# Fitting a minibinder to a thiazoline hydrolase

How can a small helical protein grip a surface that mixes oily side chains, exposed backbone and charged groups? Burying the first is favorable, but the others need partners to replace the water they lose. This site, on L-2-amino-thiazoline-4-carboxylic acid hydrolase from a Dehalococcoidia bacterium, presents all three.

Target sequence: MEEMEDKLGIKVGKGKVDPEVLRVFAETVAPAVLPRVVRGIMKGVFELDEEARNKVLEEMGRACYEGFAEFVGTPPRGMDIESACEWLNDSVPHNRRFQRAGDTIYWEADIKDTYGGCMCILVRLGIIEPSPELCICSTHYCKRAFEEMTGKHVEGELVETINSGSRNCVFRYHFQPTPYSSKSGR

Starting binder, 65 residues: MSEEEKRKRDEKFQRPFIEILIEVAEKNLDDPYARKALKILKKAKKSDFEEQSHLLFKAFLTLFA

All structures and binding effects here are computed, and only experiments could confirm them. Each mutant is built on and compared with the reference, the best design so far.

## Helix 3 and its neighbors

Binder Leu56, in helix 3, rests on target Val72. Does L56E leave binding intact? No, predicted binding is severely impaired, and no reliable placement emerges. A carboxylate is probably too costly to bury against valine.

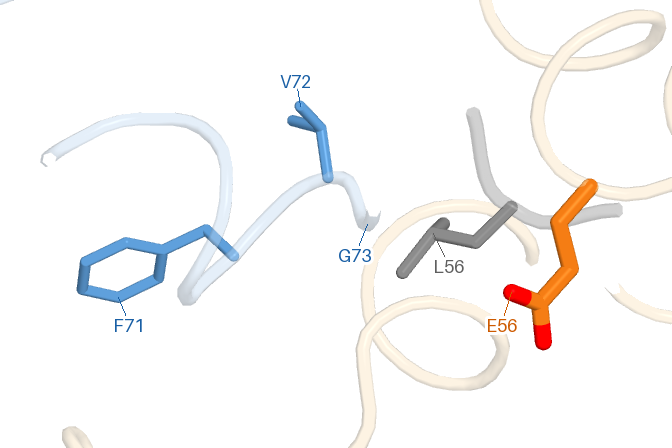
L56E, overlaid on the earlier pose near Phe71, Val72 and Gly73, with the old side chain gray, the new one orange and target residues blue. Throughout, dashed lines are the polar contacts of just the one model drawn; only those that persist from model to model count as bonds in the text.

Binder Leu61 only grazes target Leu88, Val92 and Pro93. Where does L61F stand? Level with the reference, by prediction. The ring packs against target Leu88 and Phe98, but binder residues 62, 64 and 65 lose hydrogen bonds, perhaps cancelling the gain.

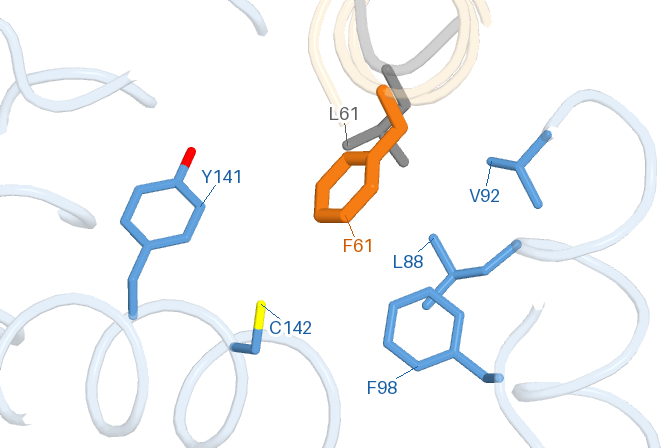
L61F beside target Leu88, Val92 and Phe98.

Binder Gln14, in helix 1, brushes target Ala69, Glu70, Phe71 and Gly73, while His54 hydrogen-bonds to the target's Thr74 backbone and lies against Pro75 and Pro76. Is Q14E/H54M worse at binding? Yes, far worse in the model, with no trustworthy pose. Repulsion from Glu70 or the loss of a polar group at 54 could be responsible.

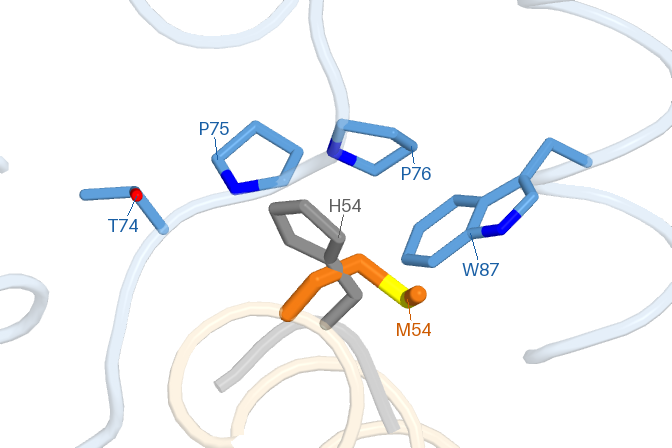
H54M beside target Thr74, Pro75 and Pro76.

## Helix 2 and the target's Asp90 and Ser91

Binder Ile40 makes glancing contact with target Ser91. Does I40L preserve binding? Yes, it is predicted to be essentially untouched. Leucine finds no lasting partner, and binder Phe64 loses a backbone hydrogen bond to target Tyr115. Position 40 seems peripheral.

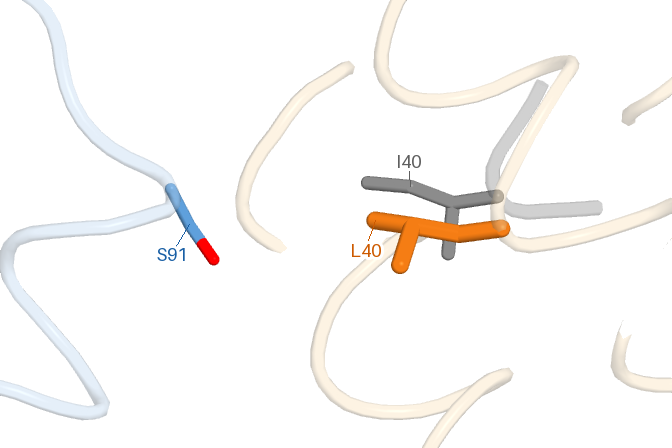
I40L near target Ser91.

Binder Lys36 hydrogen-bonds to the backbone of target Asp90 and leans on Ser91. How does K36Y compare? It is modelled as even with the reference. Tyrosine also bonds to Asp90, and binder Tyr33 gains packing on target His94, so a positive charge here appears dispensable.

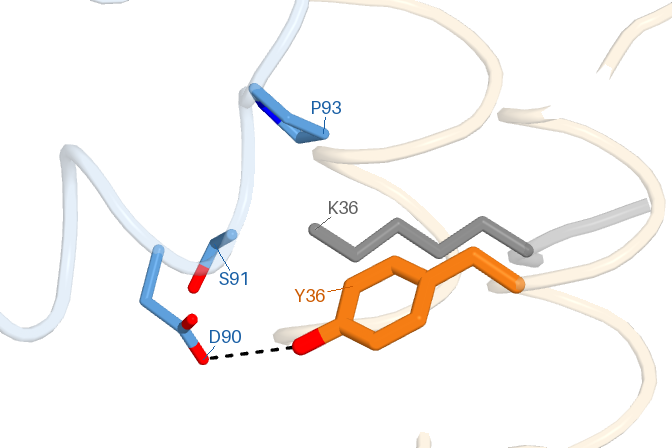
K36Y beside target Asp90, Ser91 and Pro93.

## The target loop from Gly73 to Pro76

Binder His54 still bonds to the target's Thr74 backbone and touches Pro75 and Pro76. Is H54N a worse binder? No, it is predicted to be better and becomes the reference. Asparagine keeps only the Pro76 contact, and Phe64 loses its bond to target Tyr115, but binder Ser53 and Lys58 gain hydrogen bonds to target Thr74 and Ser91, respectively. A smaller polar residue may let the helix settle more comfortably.

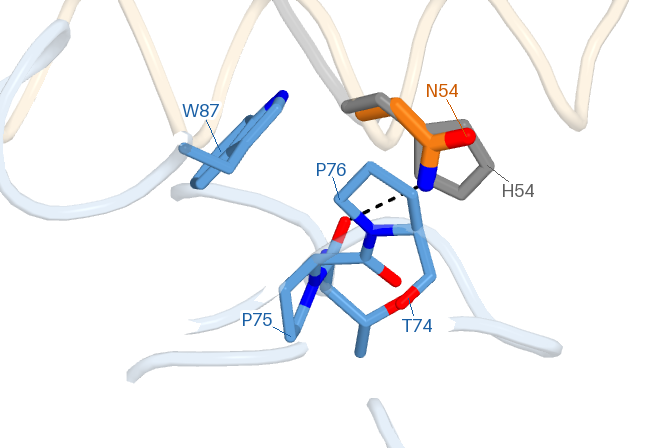
H54N beside target Thr74, Pro75 and Pro76.

Binder Phe57 lies across target Gly73, Thr74, Pro75 and Trp87, with a backbone-to-backbone hydrogen bond to Val72. Does binding survive F57Y? Yes, the prediction is about the same, so the reference stays. Tyrosine keeps these contacts and adds packing on Val72, while binder Phe60 loses target Phe68. The shared ring probably matters more than the hydroxyl.

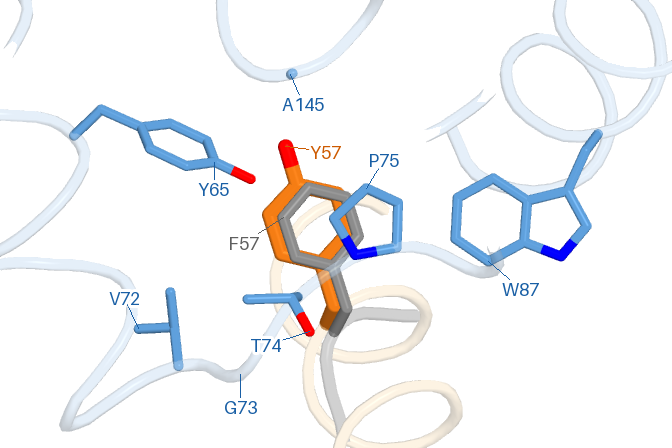
F57Y among target Val72, Gly73, Thr74, Pro75 and Trp87.

## The binder's C-terminus

Binder Phe64 sits on target Met119, and the backbone of Ala65 hydrogen-bonds to target Tyr115. Where does F64Y/A65F place? Ahead in predicted binding, making it the new reference. Tyr64 bonds to the Met119 backbone and packs on Met119 and Arg124. Phe65 nestles against target Val92, Trp107 and Met119, its backbone bonding to Arg96. Covering this oily patch and adding a polar anchor could both help, though their contributions cannot be separated.

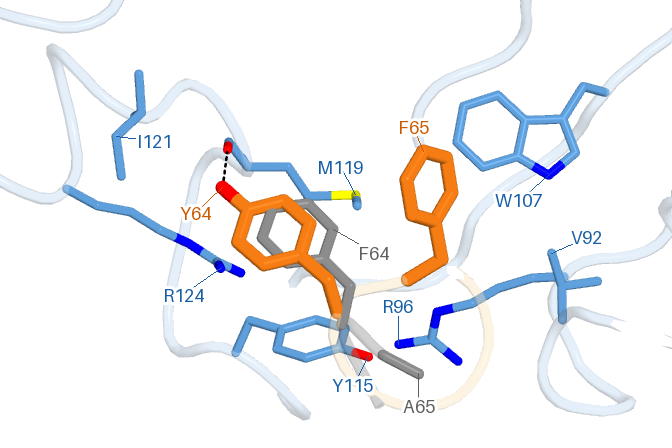
F64Y/A65F near target Val92, Trp107, Met119 and Arg124, with the old binder overlaid on the new pose.

## The aromatic contacts and their surroundings

Binder Phe17, in helix 1, covers target Phe71 and Val72, while Phe57 spans the Gly73 loop and Trp87. Is F17R/F57D worse? Yes, much worse by prediction, with no convincing docking. Both edits put charge where a ring lay, which probably sacrifices packing and makes burial expensive.

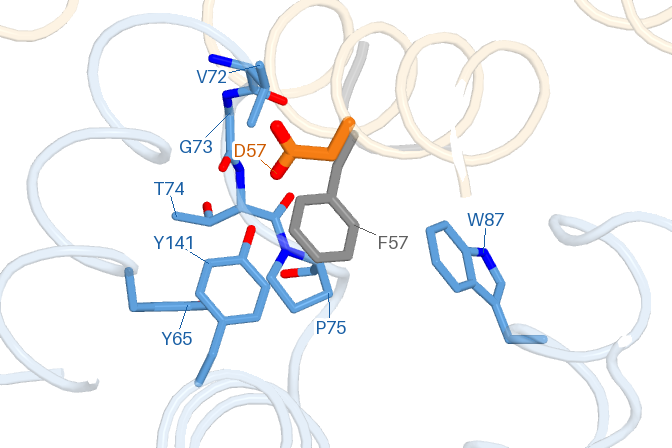
F57D, overlaid on the earlier pose near target Val72, Pro75 and Trp87.

Binder Phe60 packs against target Phe68 and Val72, sharing the valine with Phe17. Does F17Y/F60L leave binding intact? No, modelled binding falls sharply and the pose is uncertain. Even conservative edits may upset a close fit, whether through the added hydroxyl or the missing ring.

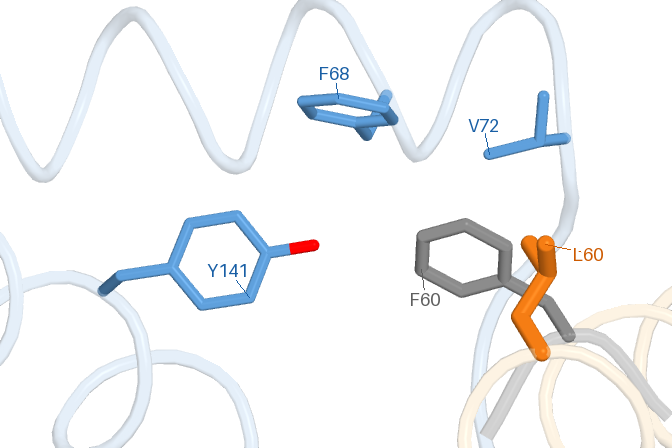
F60L beside target Phe68, Val72 and Tyr141.

Binder Tyr33, in helix 2, rests on target Pro93 and hydrogen-bonds to His94. Where does Y33I stand? Level with the reference in the calculation. Isoleucine makes no persistent contact, and binder Lys36 loses a salt bridge to target Asp90. These interactions apparently contribute little, perhaps because water competes for them.

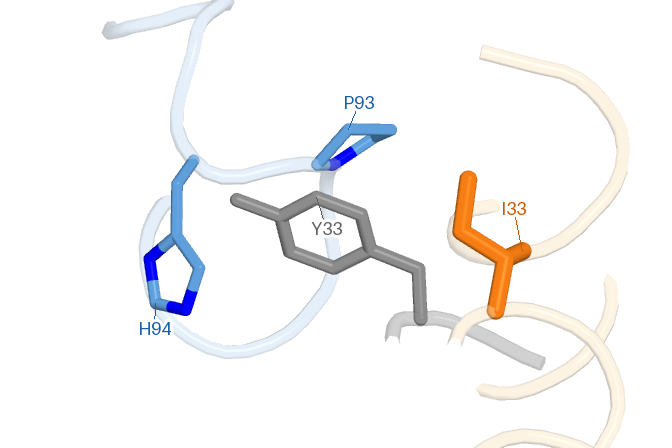
Y33I near target Pro93 and His94.

Binder Phe13, in helix 1, touches target Phe71, and Phe60 meets Phe68 and Val72. Is F13L/F60K the weaker binder? Yes, by a wide predicted margin, and it cannot be placed with confidence. Lysine on a nonpolar patch is a plausible culprit, though losing the ring at 13 may also matter.

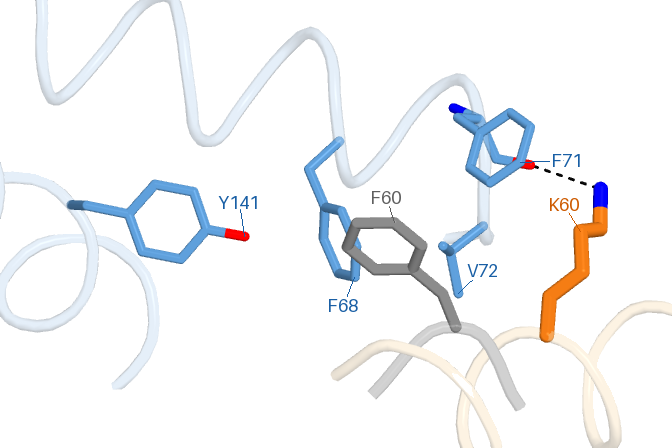
F60K beside target Phe68, Phe71 and Val72.

Binder Lys58 lies along target Trp87, forms a salt bridge with Asp90 and hydrogen-bonds to Ser91. Phe65 covers target Val92, Trp107 and Met119. Does K58L/F65K keep binding intact? No, the predicted loss is large, leaving no dependable pose. Leucine cannot make lysine's polar bonds, and lysine likely suits the oily patch poorly, so either edit could explain it.

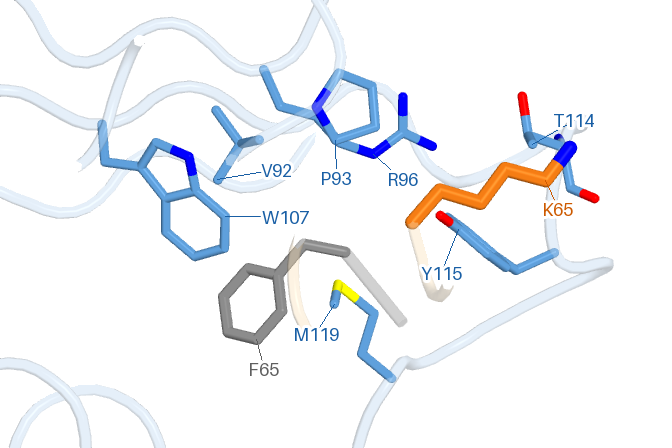
F65K, overlaid on the earlier pose near target Val92, Trp107 and Met119.

Binder Phe17 remains on target Phe71 and Val72, and Phe57 on the Gly73 loop and Trp87. How does F17Y/F57Q rank? Far behind the reference in predicted binding. Gln57 keeps much of the packing and bonds to the Gly73 backbone, but Tyr17 loses Phe71. Binder Phe60 loses target Phe68, and Tyr33 and Phe65 lose hydrogen bonds. Scattered gains, including binder Leu61 on target Trp87, apparently cannot replace the original aromatic fit.

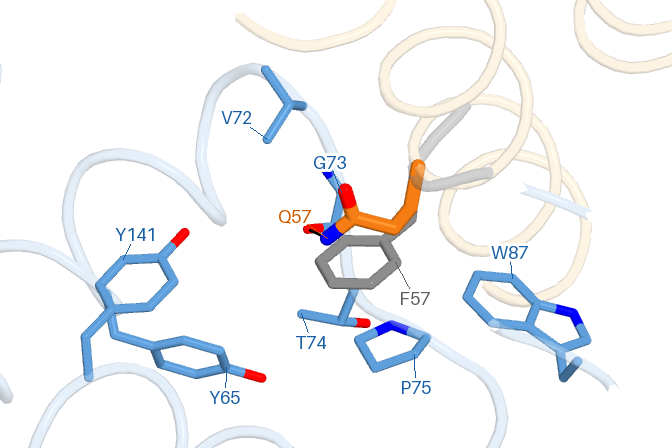
F57Q among target Val72, Gly73, Thr74, Pro75 and Trp87.

## Helix 1 and the target's acidic residues

Binder Asp10 has no regular contact with the target. Is D10H worse at binding? No, it is computed to be better and becomes the reference. Histidine has no steady partner either, but binder Arg9 gains a salt bridge to target Glu70 and a hydrogen bond to the Asp6 backbone. Binder Phe13 also reaches Asp6, while Ser53 loses a bond to Thr74. The effect seems indirect: removing a negative charge may ease the approach to these acidic residues.

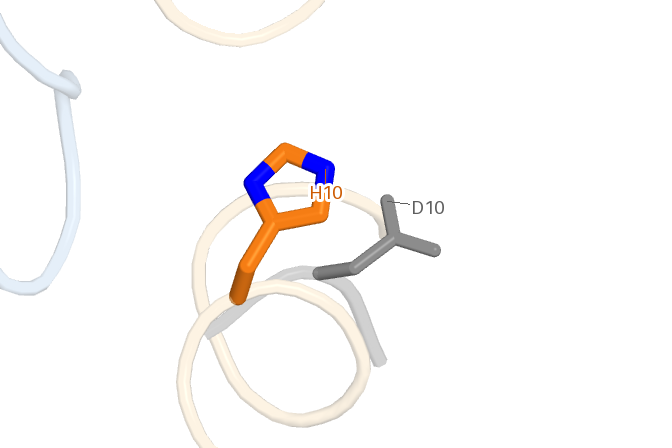
D10H, with no target residue close enough to be drawn.

## What this target asks of a binder

The best design carries D10H/H54N/F64Y/A65F. It has a confidently modelled interface and is predicted to bind far better than the start.

Final binder: MSEEEKRKRHEKFQRPFIEILIEVAEKNLDDPYARKALKILKKAKKSDFEEQSNLLFKAFLTLYF

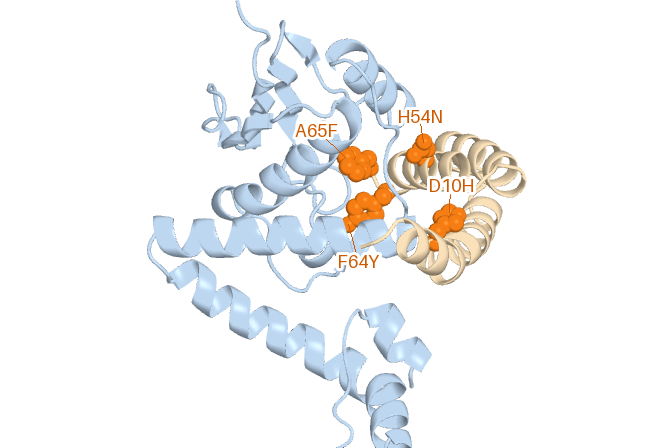
The final complex, with the target pale blue, the binder pale orange and the changed side chains as orange spheres.

The predictions favor a nonpolar core of binder Phe13, Phe17, Leu56 and Phe60 over target Phe68, Phe71 and Val72, with phenylalanine or tyrosine at 57 against the Gly73 loop and Trp87. The evidence for keeping rings at 13, 17, 57 and 60 rests on paired edits.

Around that core, they favor a small polar asparagine at 54, lysine at 58 facing target Asp90 and Ser91, and the Tyr64 and Phe65 pair around target Met119. Histidine is preferred to aspartate at 10, which leaves Arg9 paired with target Glu70. Binder positions 33, 36, 40 and 61 tolerate the replacements tried, without gain.

Above all, the predictions argue against putting charge on the nonpolar patches, or giving up a well-seated aromatic ring for an extra hydrogen bond.